Side-chain swaps in a minibinder against Bifidobacterium GSD1FS_0245

The target was GSD1FS_0245, a UPF0102 protein from Bifidobacterium. Its site comprised a helix with exposed nonpolar side chains, neighbouring strands, and loops rich in basic residues.

Target sequence: MDTQNLNQTGIHADELGTLGVEACKARLLADHLDSHELGRLGEQICHAWLIERHWHVLDRNWHCRFGELDIIALTPHGTIAFIEVKTRRSTLYGLPEEAVHASKQVKIRRSAVQWLMSAGKGIRHIGVRFDVIAVTVDKADVRIHHIPEAF

Starting 92-residue minibinder: MEERKRNRLEISDESSGQKIVFFVDDPEDAELILEIMEDDPDAFLDLYSQLNRKKEASVKFKYGGKTYRLTIKDLGSSPNRNEYRFTLKELQ

A model of the two together, with the target as the first chain:
Amino acid sequence: MDTQNLNQTGIHADELGTLGVEACKARLLADHLDSHELGRLGEQICHAWLIERHWHVLDRNWHCRFGELDIIALTPHGTIAFIEVKTRRSTLYGLPEEAVHASKQVKIRRSAVQWLMSAGKGIRHIGVRFDVIAVTVDKADVRIHHIPEAF
Amino acid sequence: MEERKRNRLEISDESSGQKIVFFVDDPEDAELILEIMEDDPDAFLDLYSQLNRKKEASVKFKYGGKTYRLTIKDLGSSPNRNEYRFTLKELQ
Repeated sequence: MDTQNLNQTGIHADELGTLGVEACKARLLADHLDSHELGRLGEQICHAWLIERHWHVLDRNWHCRFGELDIIALTPHGTIAFIEVKTRRSTLYGLPEEAVHASKQVKIRRSAVQWLMSAGKGIRHIGVRFDVIAVTVDKADVRIHHIPEAF
Repeated sequence: MEERKRNRLEISDESSGQKIVFFVDDPEDAELILEIMEDDPDAFLDLYSQLNRKKEASVKFKYGGKTYRLTIKDLGSSPNRNEYRFTLKELQ
């Protein structure tokens, strides 16, 4: 049951929160994943990747009436980054752009304001920024490309 | 409390489980503040950055051909509930 048995990938939401980058890579490369599971694992490897680099992940998959924030994290230098995660499979013809469409940029900024005034209140920081992390899944590898201050 | 009943707005977001309560001097300012928040989120990001180390911060901005000063005062927090006072003043 390679495509219909998510439990054979061995991943629950709370277990994903504890995996390291190499374990997340192994799961991303294992069986045929549907797009939902690919996206979920892509966010998990980004979480692990940030932890390895001494970021503090403040929130994940935060929703409000304006939209969604994929990862909210404090950089080692004290900046809050609102991180959009883009996960995709590699193709023969290369990859689409890593840019975030202008309408989604507005939704992310509106959501960030609401987070800062509510769930993020009282967190000391020296500023905010908006990043992209692109996760590309190939047959043999998982590549992570971090674009700081992408918008 | 009479001020709470007249000049108090509560923004509840069921998706986030968070409440933002803000108090305004004029009830009509509440509607305008919400419109500005949706139209110019960058002005609010700047205002919040100032508030990060203070209890009160201000910013000037333009909206609808007019210039305003928006002042925000942090009134404190409890679990899932955050309180602010907003004062909006049109400048000449």

All structures and outcomes described here were computed, and none was measured.

1. The first design carried N82L in strand 5 of the binder, where N82 lay against target K121. Predicted affinity was lower than for the starting sequence, which remained the reference (the best design so far). The variant could not be placed reliably on the target, so its contacts offered no explanation.

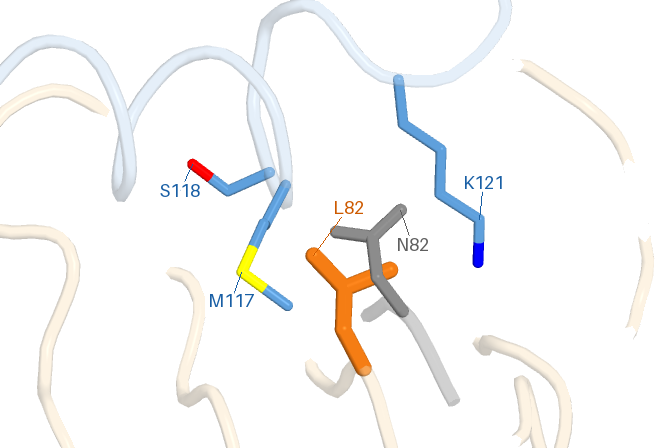
N82L near target M117, S118 and K121, with the old side chain in gray, the new one in orange and target residues in blue. These views use one predicted model apiece and draw its polar contacts as dashes; a bond that most other predictions lack is treated as absent in the text.

2. I20F/P41M changed I20 in strand 2, which touched target M117 and S118, and P41 in helix 2, which touched target R109 and R110. The calculation disfavored the pair, and it was dropped. No dependable binding mode emerged. Either larger side chain may have crowded the target helix, but their effects could not be separated.

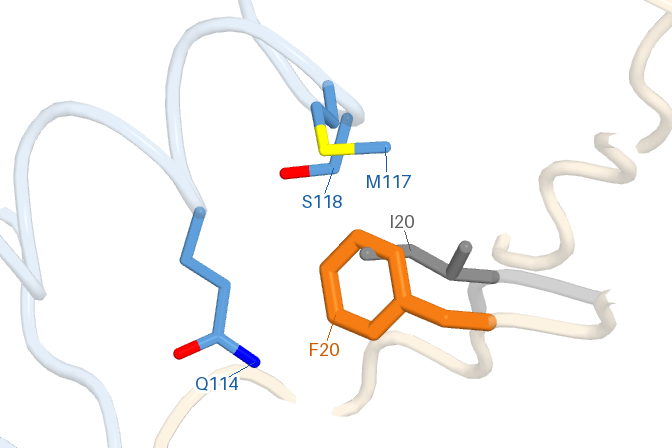
I20F beside target Q114, M117 and S118.

3. Next came E38L/N82I. E38, in helix 1, contacted target F66 and hydrogen-bonded through its backbone to target R110, while N82 met target K121. The swaps were predicted to be tolerated without benefit, and the reference stayed. L38 kept both interactions and added packing against R110, and I82 reached target S118 as well as K121. Losses elsewhere, including the hydrogen bond from binder Y48 to target L116, may have offset these gains.

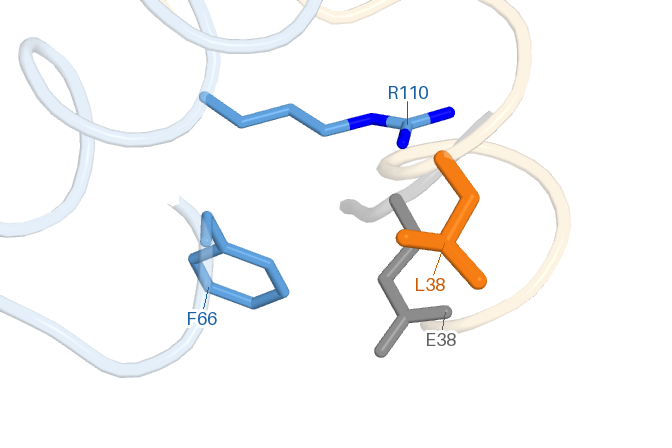
E38L with target F66 and R110.

4. L45E altered a helix 2 leucine that rested on target V113 and F130. It was predicted to be severely damaging and was not kept. The model found no convincing arrangement of the complex, probably because burying a carboxylate in this nonpolar patch would strip it of water with little compensation.

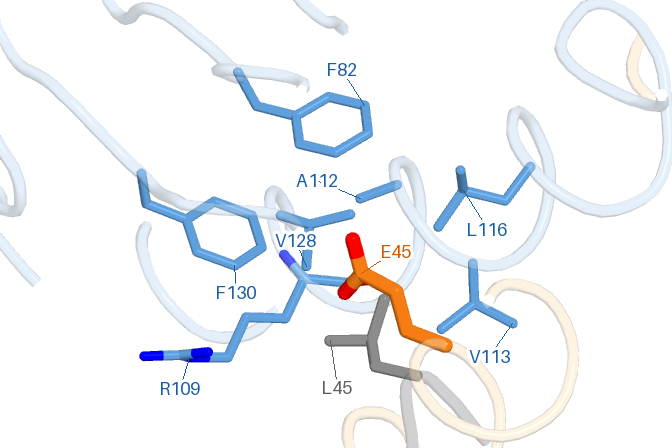
L45E laid onto the earlier design's pose, among target residues including A112, V113, L116, V128 and F130.

5. S49T replaced a helix 2 serine that had no persistent contact with the target. The modelled interaction got stronger, and this design became the reference. T49 packed against target H125, suggesting that its extra methyl group extended the interface toward that loop without giving up a hydroxyl.

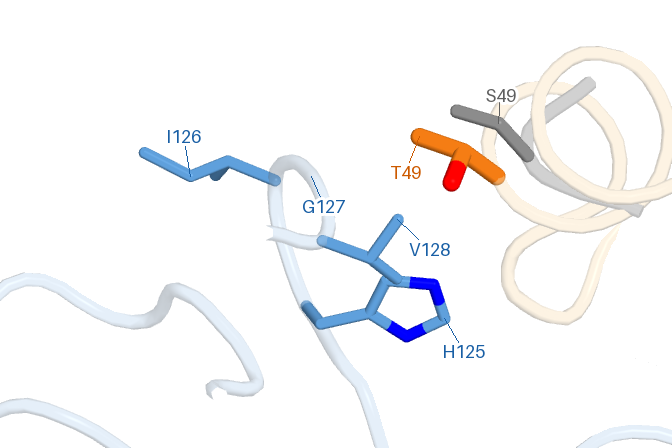
S49T alongside target H125, I126, G127 and V128.

6. In helix 2, Y48W exchanged a tyrosine that touched target L116, M117 and H125 and hydrogen-bonded to the L116 backbone. Predicted affinity was about the same, so the reference was retained. W48 preserved the hydrogen bond and the L116 and M117 contacts but lost H125. With other contacts both gained and lost, the larger ring appeared only to rearrange the packing.

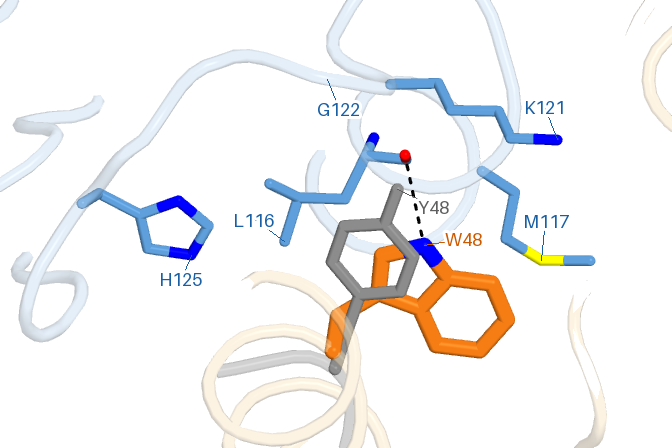
Y48W near target L116, M117, K121 and H125.

7. P41W put tryptophan in place of the helix 2 proline lying against target R109 and R110. The calculation strongly disfavored it, and proline was kept. The bound position was uncertain. The indole may have been too bulky for this spot, or proline may have helped to shape the local backbone; either would also fit design 2.

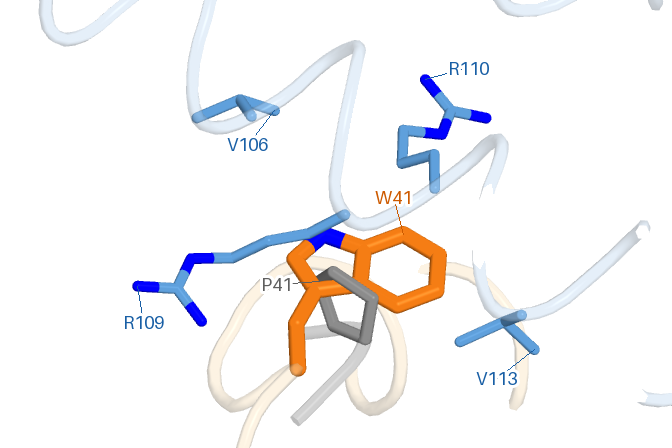
P41W with target V106, R109, R110 and V113.

8. I20V/Y48F removed a methyl group from I20, then touching target Q114, M117 and S118, and the hydroxyl from Y48, which bonded to the target L116 backbone. The pair was predicted to boost binding greatly and joined S49T in the new reference. V20 retained M117 and S118, while F48 packed against L116 and M117 without the hydrogen bond. Binder M37 gained contact with M117, and binder N82 bonded to the S118 backbone. Trimming may have let the target helix settle more snugly, although neither swap could be credited alone.

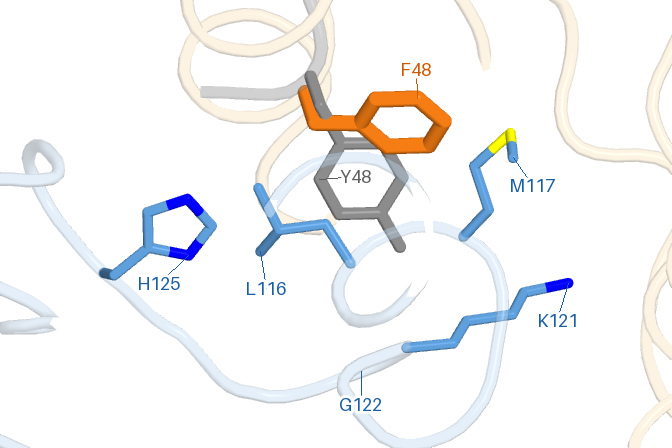
Y48F near target L116, M117, K121 and H125.

9. F44V shortened a helix 2 side chain that leaned on target V113. The modelled interaction was essentially unchanged, and the swap was not adopted. V44 still reached V113, which suggested that this contact did not require an aromatic ring.

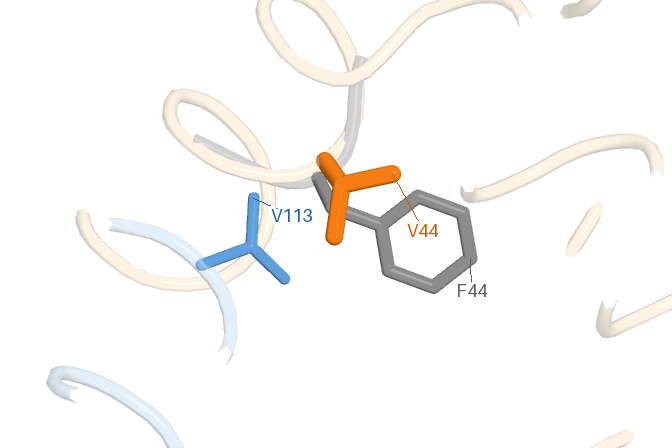
F44V beside target V113.

10. D39E lengthened a helix 1 residue that only grazed target R110. The calculation was indifferent to it, leaving the reference in place. E39 was equally marginal, so the added methylene apparently brought the charge into no useful pairing.

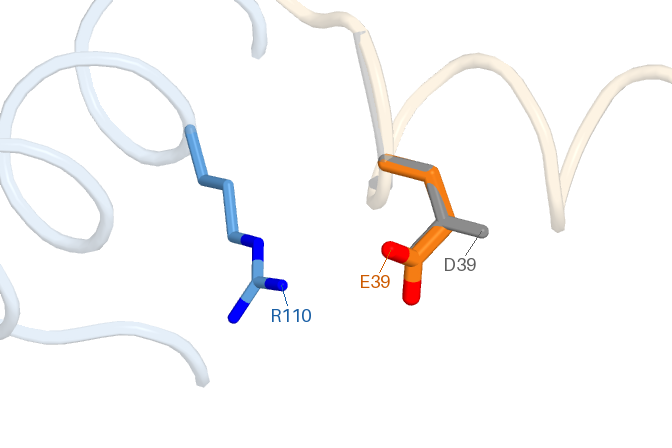
D39E beside target R110.

11. F48L/D74N changed the ring resting on target L116 and M117 together with the strand 4 aspartate that formed a salt bridge to target K121. Predicted affinity was much lower, and both swaps were discarded. L48 touched target V113, L116 and M117, and N74 held K121 through a hydrogen bond. Loss of the charge pair, of the broad aromatic surface, or of both could have been responsible.

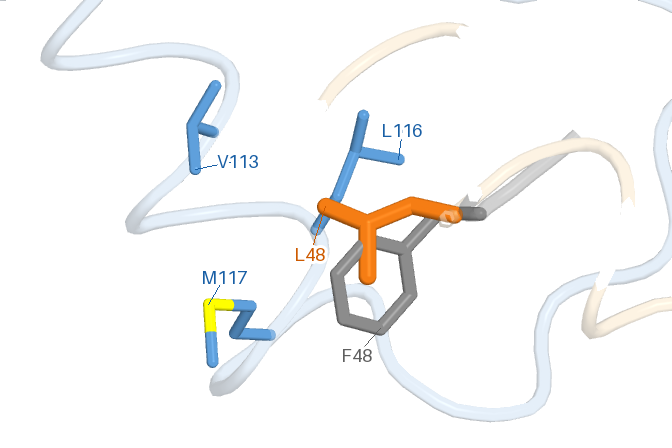
F48L with target V113, L116 and M117.

12. F48Y/R53G restored the hydroxyl to the ring contacting target L116 and M117, and removed a helix 2 arginine lying against the like-charged target R124. The modelled interaction got weaker, so the reference stood. Y48 regained its bond to the L116 backbone, G53 made no lasting contact, and binder M37 lost M117. Any relief of repulsion may have been outweighed by glycine loosening the helix or by a poorer fit of tyrosine.

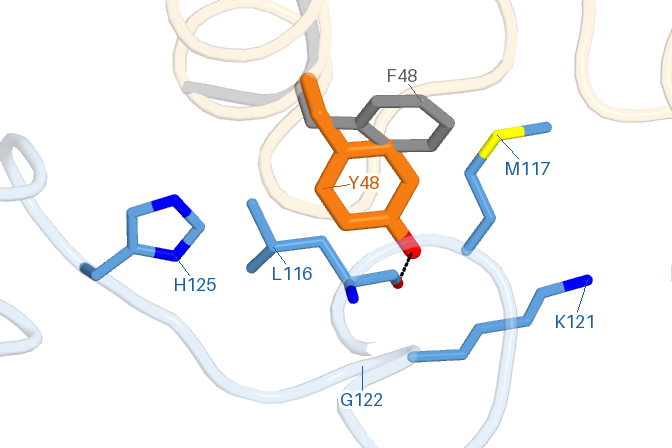
F48Y near target L116, M117, K121 and H125.

13. N52S shortened a helix 2 residue that hydrogen-bonded to the backbone of target H125. It was predicted to be advantageous and was carried into the reference. S52 kept that bond and also packed against target R124, perhaps because a smaller polar group fitted more closely against the loop.

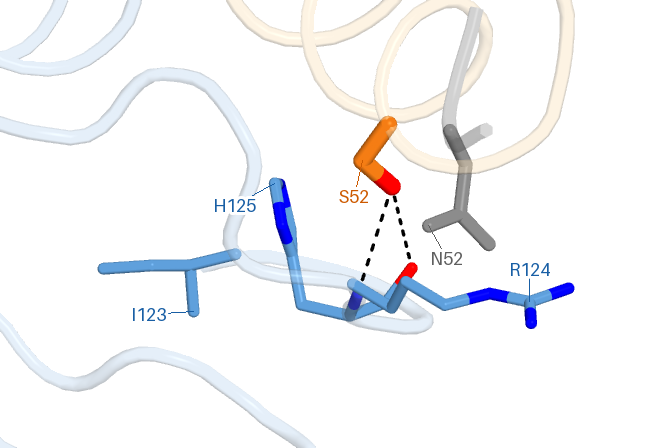
N52S alongside target I123, R124 and H125.

14. L45M replaced the leucine now seated among target A112, V113, V128 and F130. Predicted affinity hardly moved, and leucine was retained. M45 kept V128 and F130 but traded A112 and V113 for target R109 and L116, apparently an equivalent way to cover the patch.

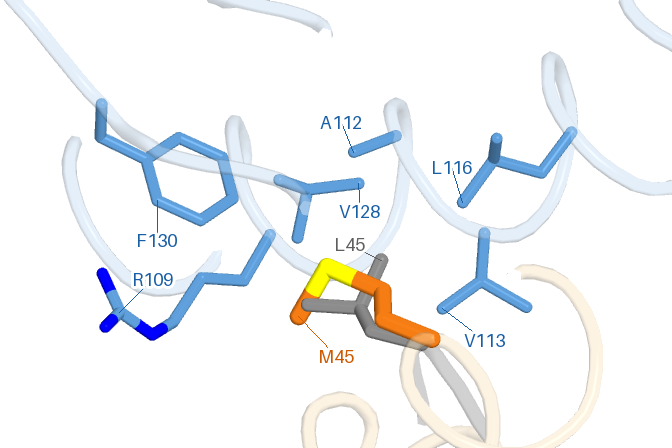
L45M among target R109, A112, V113, L116, V128 and F130.

15. E2M/L45I combined a swap at a binder loop residue lacking stable target contacts with another at the leucine touching target A112, V113, V128 and F130. The pair was predicted to be tolerated but no better, and was not adopted. M2 stayed off the interface, while I45 exchanged A112 for target L116. Together with designs 4 and 14, this suggested that nonpolar character mattered more than exact shape at position 45.

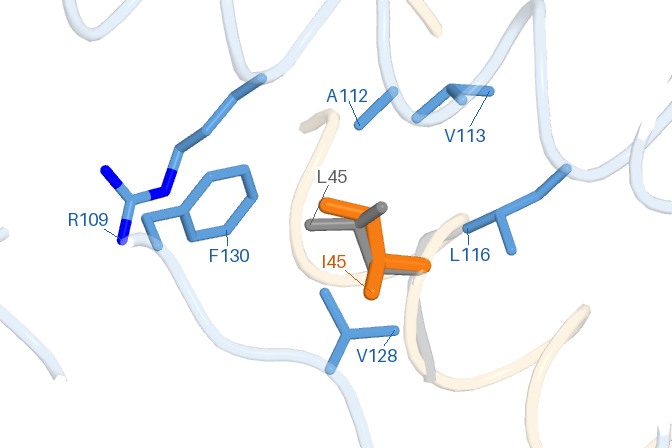
L45I among target R109, A112, V113, L116, V128 and F130.

The best design overall was design 13, carrying I20V/Y48F/S49T/N52S. Its predicted affinity was much higher than that of the start, and its interface was modelled with confidence.

Final sequence: MEERKRNRLEISDESSGQKVVFFVDDPEDAELILEIMEDDPDAFLDLFTQLSRKKEASVKFKYGGKTYRLTIKDLGSSPNRNEYRFTLKELQ

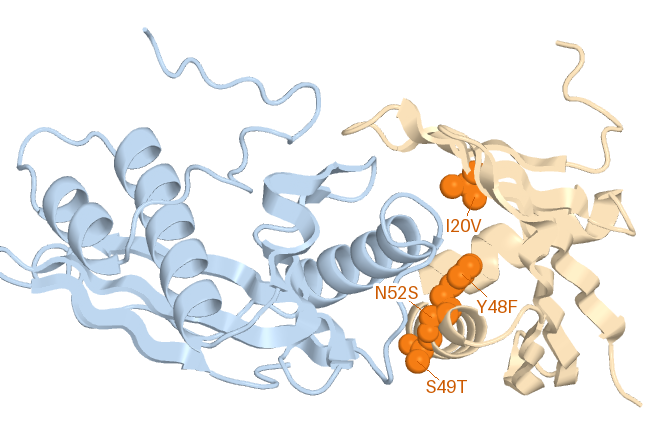
The final complex, with the target in pale blue, the binder in pale orange and the side chains that differ from the start as orange spheres.

For this target, the predictions favored a nonpolar core over V113, L116, M117, V128 and F130. On the binder, this meant leucine, methionine or isoleucine at 45, phenylalanine or valine at 44, and phenylalanine at 48 paired with valine at 20. Small hydroxyl-bearing residues, T49 and S52, suited the target loop from R124 to I126. The best model also retained P41 and paired binder E38, D42 and D74 with target R65, R109 and K121, respectively, although E38 appeared replaceable. The calculations argued against an acidic residue at 45, a bulky ring at 41 and leucine at 82. They also disfavored three changes tested only as pairs: enlarging 20 and 41, removing both the ring at 48 and the charge at 74, and combining tyrosine at 48 with glycine at 53.